# Antibody Fv edits against a head decoration protein

The target was the head decoration protein from Enterobacterales: MSEEVLTYFQPLGDSDPVYTARGAADLSAATPALTPLMLNETGKLVAWDGTKAGTAVGLLALSVADSATQVTYFKSGSWRLEDIQWPHGVSDEHLKRNAFVGTALSVV

The starting Fv, numbered sequentially along each chain, was: VH: QVQLQESGPGLVKPSQTLSLTCSFSGFSLSSSGIGIGWIRQPSGKGLEWLAHIYYNGNKVYNPSLKSRLTISKDTSKNQVSLKITSVTAADTAVYFCARSYQYSTQLESWGQGTLVTVSS VL: DIQMTQSTSSLSASVGDRVTITCRASQSIKNYLNWYQQKPGKAVKLLIYWASELRSGVPSRFSGSGSGTDYTLTISSLQQEDFATYFCQQDKDELLTFGQGTKLEIK

All structures and outcomes here were predicted by computation, and none was measured.

## 1. Heavy-chain G33N

With G33N, the binder was predicted to outperform the parent sequence, and the edit was kept. Glycine had made no stable contact, and asparagine only grazed target A29. Heavy-chain S104 gained a hydrogen bond to the target A30 backbone, so the benefit may have been indirect.

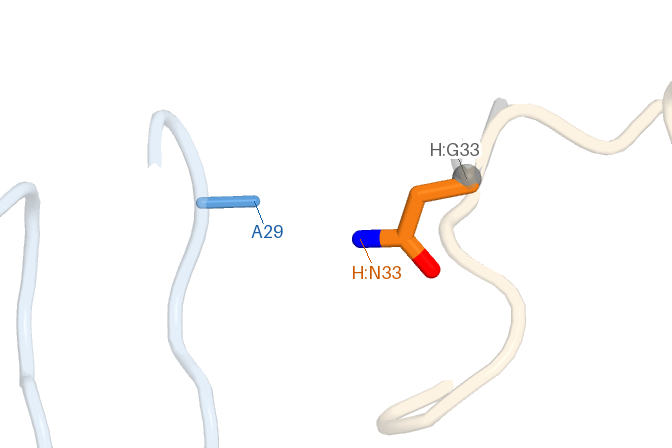
Heavy-chain G33N beside target A29, with the old residue gray, the new orange and the target blue. Dashes in these pictures mark polar contacts in a single prediction; the description keeps to bonds found in a majority of the models.

## 2. Light-chain E94D

E94D gave a worse predicted binder. Both acids touched target H88 and hydrogen-bonded to the G89 backbone, but heavy-chain Q102 lost its backbone bond to target H88. The shorter side chain may have shifted that target loop.

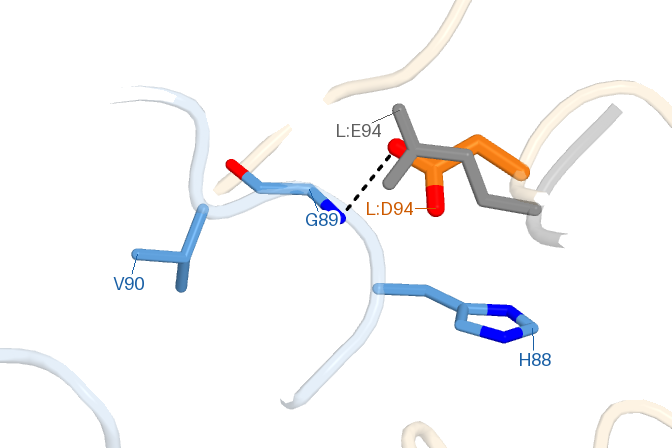
Light-chain E94D with target H88, G89 and V90.

## 3. Heavy-chain Y103K/S104G, light-chain Y49S

Heavy-chain Y103K/S104G with light-chain Y49S produced far looser predicted binding than the parent sequence. The original residues had hydrogen-bonded to the target backbone at W48, A30 and A65, respectively, and heavy-chain Y103 had packed against target T35, P36, A47 and Q85–P87. The variant could not be placed reliably, and no single edit could be blamed.

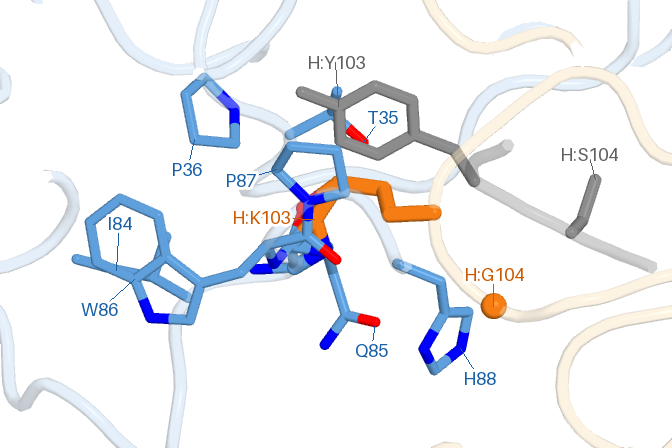
Heavy-chain Y103K/S104G with target T35, P36 and I84–H88.

## 4. Heavy-chain Y103I

With Y103I, the binder was expected to perform like the parent sequence, which stayed in place. Isoleucine lay against target P32, T35, A47 and P87 but could not bond to the W48 backbone. New heavy-chain contacts with target H88 and G89 may have compensated.

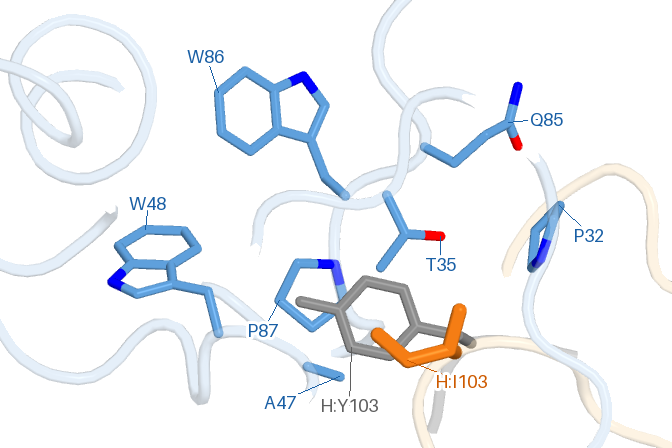
Heavy-chain Y103I with target P32, T35, A47, W48 and P87.

## 5. Heavy-chain Y103W, light-chain Y32F/E94K

Heavy-chain Y103W with light-chain Y32F/E94K left predicted binding about the same and was not kept. Tryptophan moved toward target A29–P32, phenylalanine met target Q85 instead of P32, and lysine held target H88 but lost the G89 bond. Gains and losses may have cancelled.

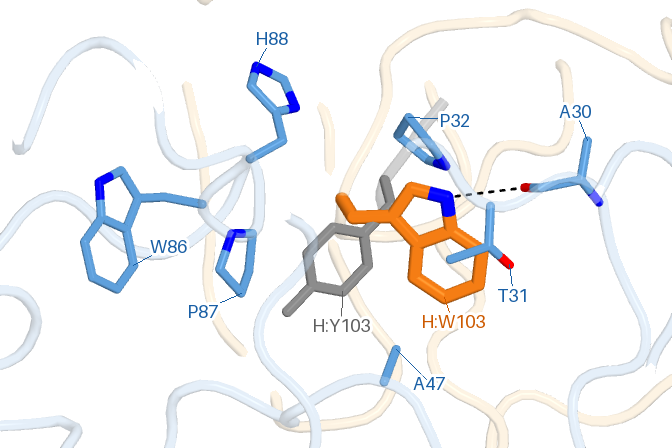
Heavy-chain Y103W with target A30–P32 and A47.

## 6. Heavy-chain S32I

S32I produced tighter predicted binding than the parent sequence and was carried forward. Serine had made no lasting contact, whereas isoleucine rested on target V46, a natural hydrophobic pairing. Heavy-chain N33 also gained a hydrogen bond to the target A47 backbone, and heavy-chain Y55 one to target D49, suggesting that anchoring CDR-H1 positioned its neighbours.

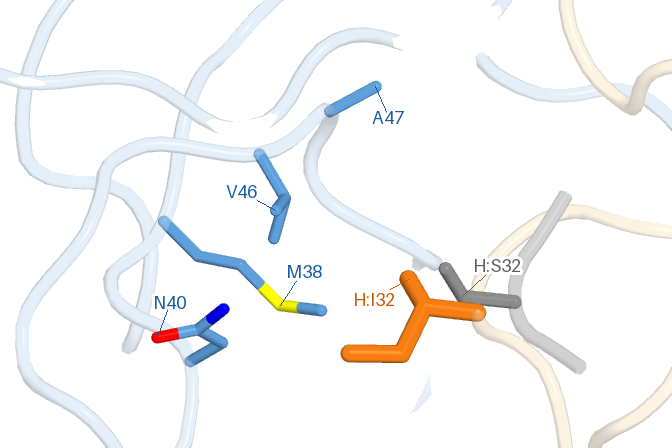
Heavy-chain S32I with target M38, N40, V46 and A47.

## 7. Heavy-chain I32A

With I32A, the binder was predicted to fall far short of the parent sequence. Alanine's methyl group was apparently too short to reach target V46. Heavy-chain N56 and Q102 also lost hydrogen bonds to target T51 and D49, respectively.

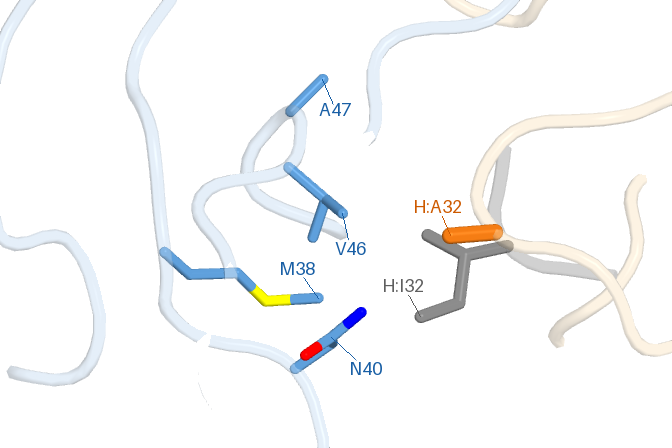
Heavy-chain I32A with target M38, N40, V46 and A47.

## 8. Light-chain Y49M

Y49M made a worse binder in the prediction. At this framework position, methionine preserved the packing against target A30 and A65 but lacked tyrosine's hydroxyl. Losing the hydrogen bond to the A65 backbone was the likely cost.

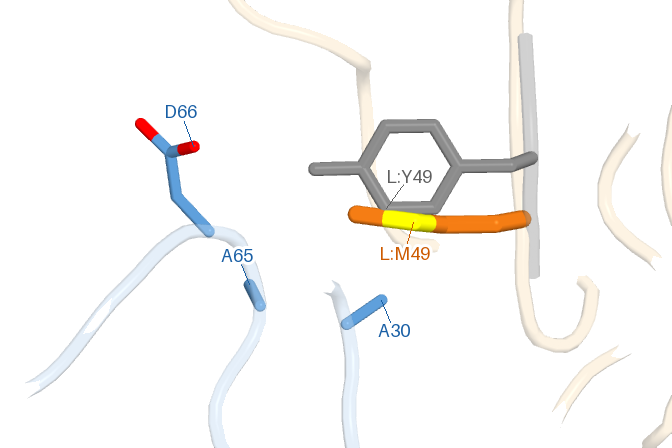
Light-chain Y49M with target A30, A65 and D66.

## 9. Heavy-chain N56V/Y101E, light-chain E94A

Heavy-chain N56V/Y101E with light-chain E94A produced looser computed binding than the parent sequence. Valine gave up hydrogen bonds to target D49 and T51, glutamate reached only A29 of the target's A29–T31 stretch, and alanine lost the bond to target G89. Any of these could have contributed.

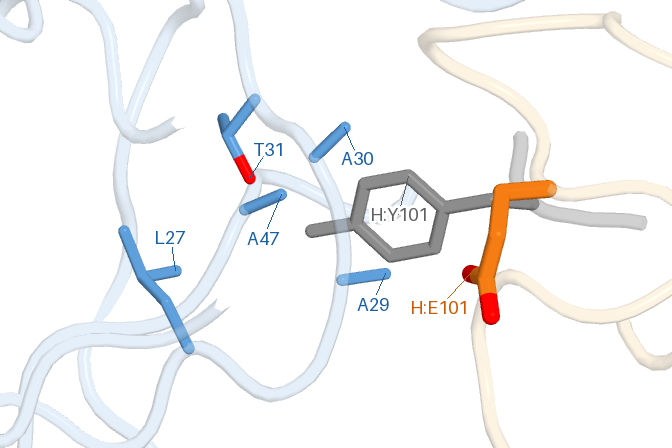
Heavy-chain Y101E with target L27, A29–T31 and A47.

## 10. Heavy-chain I32V

With I32V, the binder was predicted to roughly match the parent sequence, and isoleucine stayed. Valine still reached target V46, suggesting that a branched hydrophobic side chain sufficed even when one carbon smaller.

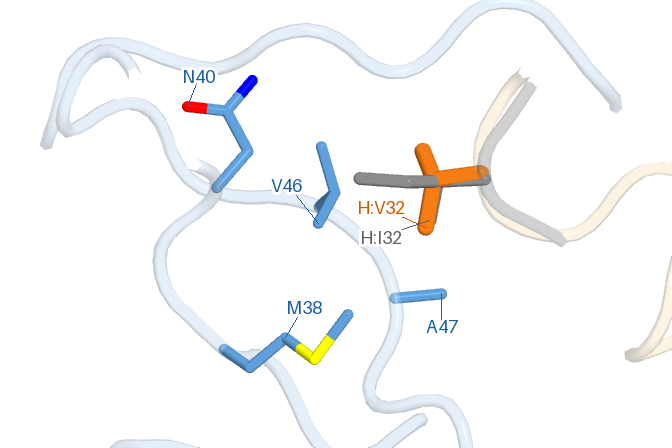
Heavy-chain I32V with target M38, N40, V46 and A47.

## 11. Heavy-chain Y101D

Y101D gave a much worse predicted binder. This CDR-H3 tyrosine had covered target A29–T31 and hydrogen-bonded to T31, while aspartate touched only A29. A short, charged group probably suited the alanine-rich loop poorly, and CDR-H1 also lost its packing against target V46 and A47.

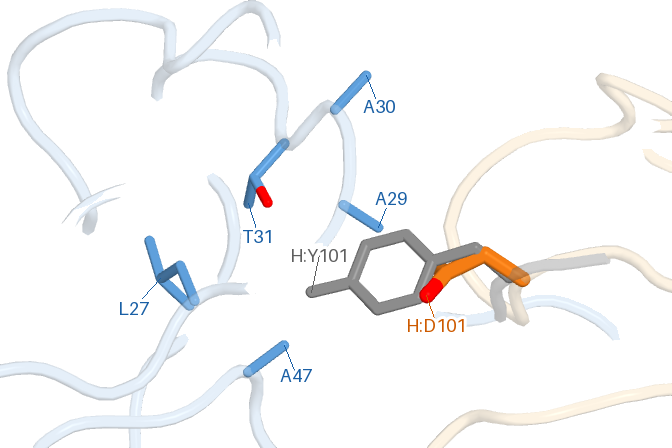
Heavy-chain Y101D with target L27, A29–T31 and A47.

## 12. Light-chain W50Y

W50Y produced far looser modelled binding than the parent sequence. The CDR-L2 tryptophan had bridged two target loops, A30–P32 and S63–A65, and tyrosine held neither. An aromatic ring alone seemed insufficient without the indole's breadth.

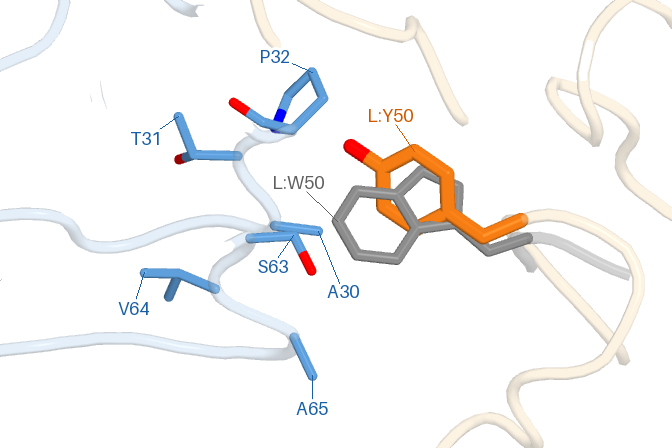
Light-chain W50Y with target A30–P32 and S63–A65.

## 13. Heavy-chain Y101V

With Y101V, the binder was expected to underperform the parent sequence. Valine touched only target A29, and heavy-chain Y103 lost contacts with target T35, P36 and W48. Since an uncharged replacement also fell short, tyrosine's reach and hydrogen bond probably mattered in themselves.

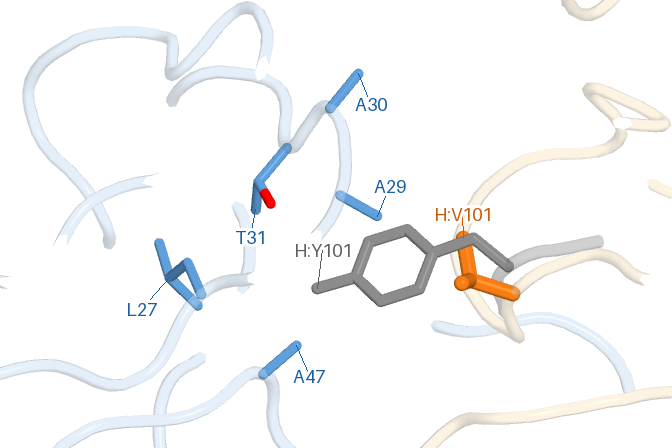
Heavy-chain Y101V with target L27, A29–T31 and A47.

## 14. Light-chain W50S

W50S made a far worse predicted binder. Serine kept none of tryptophan's contacts with the two target loops, and light-chain Y32 came away from target P32. This again pointed to a need for a broad, flat side chain.

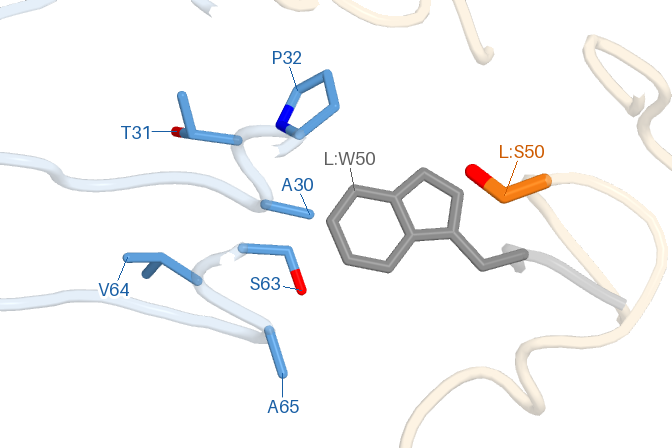
Light-chain W50S with target A30–P32 and S63–A65.

## 15. Heavy-chain N33G

The reversion N33G produced much looser predicted binding than the parent sequence. Glycine lost both the packing against target A47 and the bond to its backbone, and CDR-H2 lost hydrogen bonds to target D49, T51 and G89. Asparagine seemed to matter more once heavy-chain I32 sat beside it.

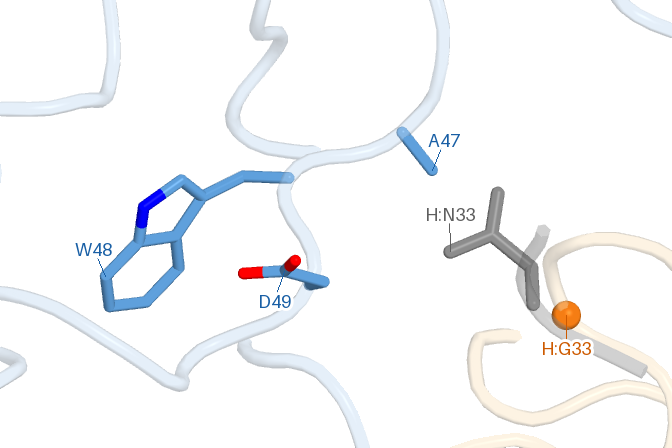
Heavy-chain N33G with target A47, W48 and D49.

## 16. Light-chain Y32F/D91S/E94D

With Y32F/D91S/E94D, the binder was predicted to outperform the parent sequence, and all three edits were kept. Phenylalanine retained target P32 and added Q85, while light-chain position 91 had no stable contact before or after. Light-chain D94 kept glutamate's contacts, adding a backbone hydrogen bond to target H88 and packing against G89.

Heavy-chain W49, H52 and Y54 also gained contacts with target H88, although heavy-chain N58 and Q102 each lost a bond to that loop. Closer enclosure of the histidine may have explained the gain, but no edit could be credited alone.

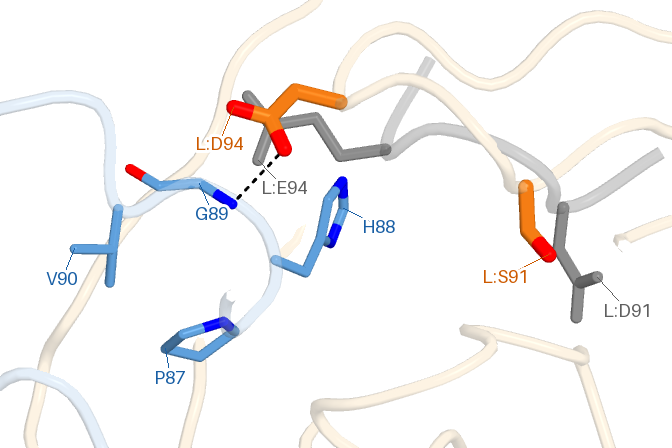
Light-chain D91S/E94D with target P87–V90.

## 17. Heavy-chain Y54F/Y101D/T105N

Y54F/Y101D/T105N gave a far worse computed binder. Phenylalanine lost the hydrogen bond to target H88, while asparagine made a new one. Aspartate again touched only target A29, and its showing in trial 11 made it the likeliest cause, though it was not isolated here.

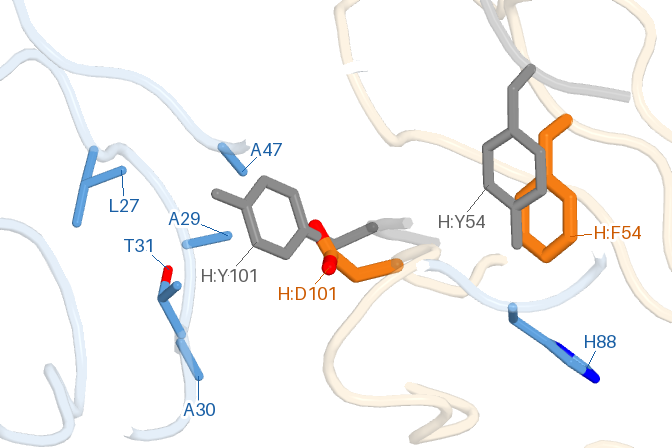
Heavy-chain Y54F/Y101D with target A29–T31, A47 and H88.

## 18. Light-chain D94E

D94E produced looser predicted binding than the parent sequence. Glutamate lost the backbone bond to target H88 and the packing against G89, and heavy-chain W49 left the histidine. Trial 2 had favored glutamate, so aspartate's advantage apparently depended on other edits kept since then.

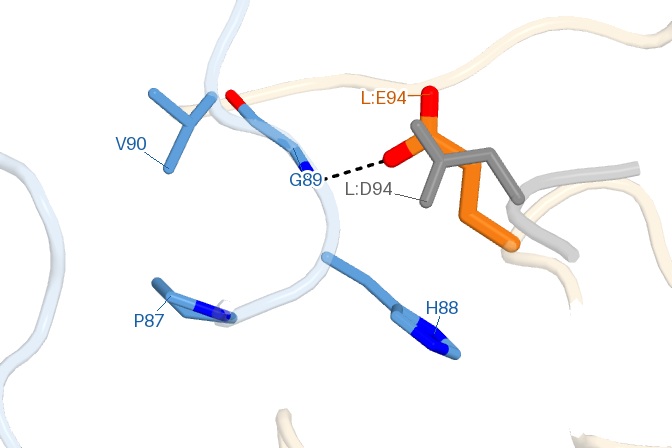
Light-chain D94E with target P87–V90.

## What this target wants from a binder

The best design came from trial 16 and was predicted to bind far better than the start. It carried heavy-chain S32I/G33N and light-chain Y32F/D91S/E94D.

Its sequence was: VH: QVQLQESGPGLVKPSQTLSLTCSFSGFSLSSINIGIGWIRQPSGKGLEWLAHIYYNGNKVYNPSLKSRLTISKDTSKNQVSLKITSVTAADTAVYFCARSYQYSTQLESWGQGTLVTVSS VL: DIQMTQSTSSLSASVGDRVTITCRASQSIKNFLNWYQQKPGKAVKLLIYWASELRSGVPSRFSGSGSGTDYTLTISSLQQEDFATYFCQQSKDDLLTFGQGTKLEIK

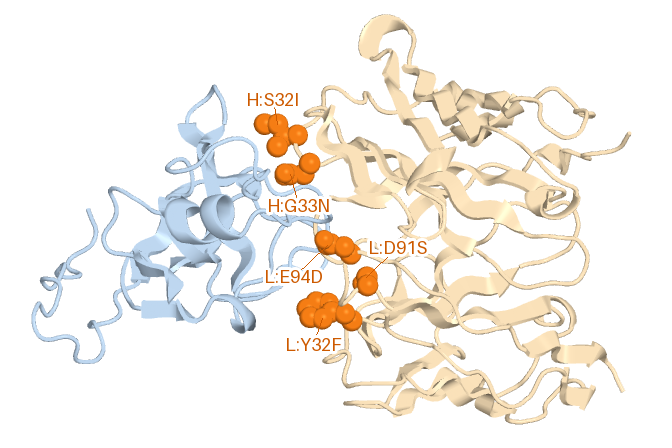
The final complex, with the target pale blue, the binder pale orange and the side chains changed from the start as orange spheres.

The predictions favored large aromatics over the target's A29–P32 and S63–A65 loops: tryptophan at light-chain 50, and hydrogen-bonding tyrosines at heavy-chain 101 and light-chain 49. Along the target's V46–A47 strand, they favored isoleucine or valine at heavy-chain 32, next to an asparagine at 33 that bonded to the backbone.

Target H88 was best served by a surround of heavy-chain W49, H52 and Y54 plus light-chain D94, with that aspartate favored only alongside the other retained edits. Heavy-chain Y103 made broad contacts, yet isoleucine did about as well there.

The predictions argued against shrinking light-chain W50, replacing light-chain Y49 with methionine, putting small or acidic residues at heavy-chain 101, and trimming heavy-chain 32 to alanine or 33 to glycine.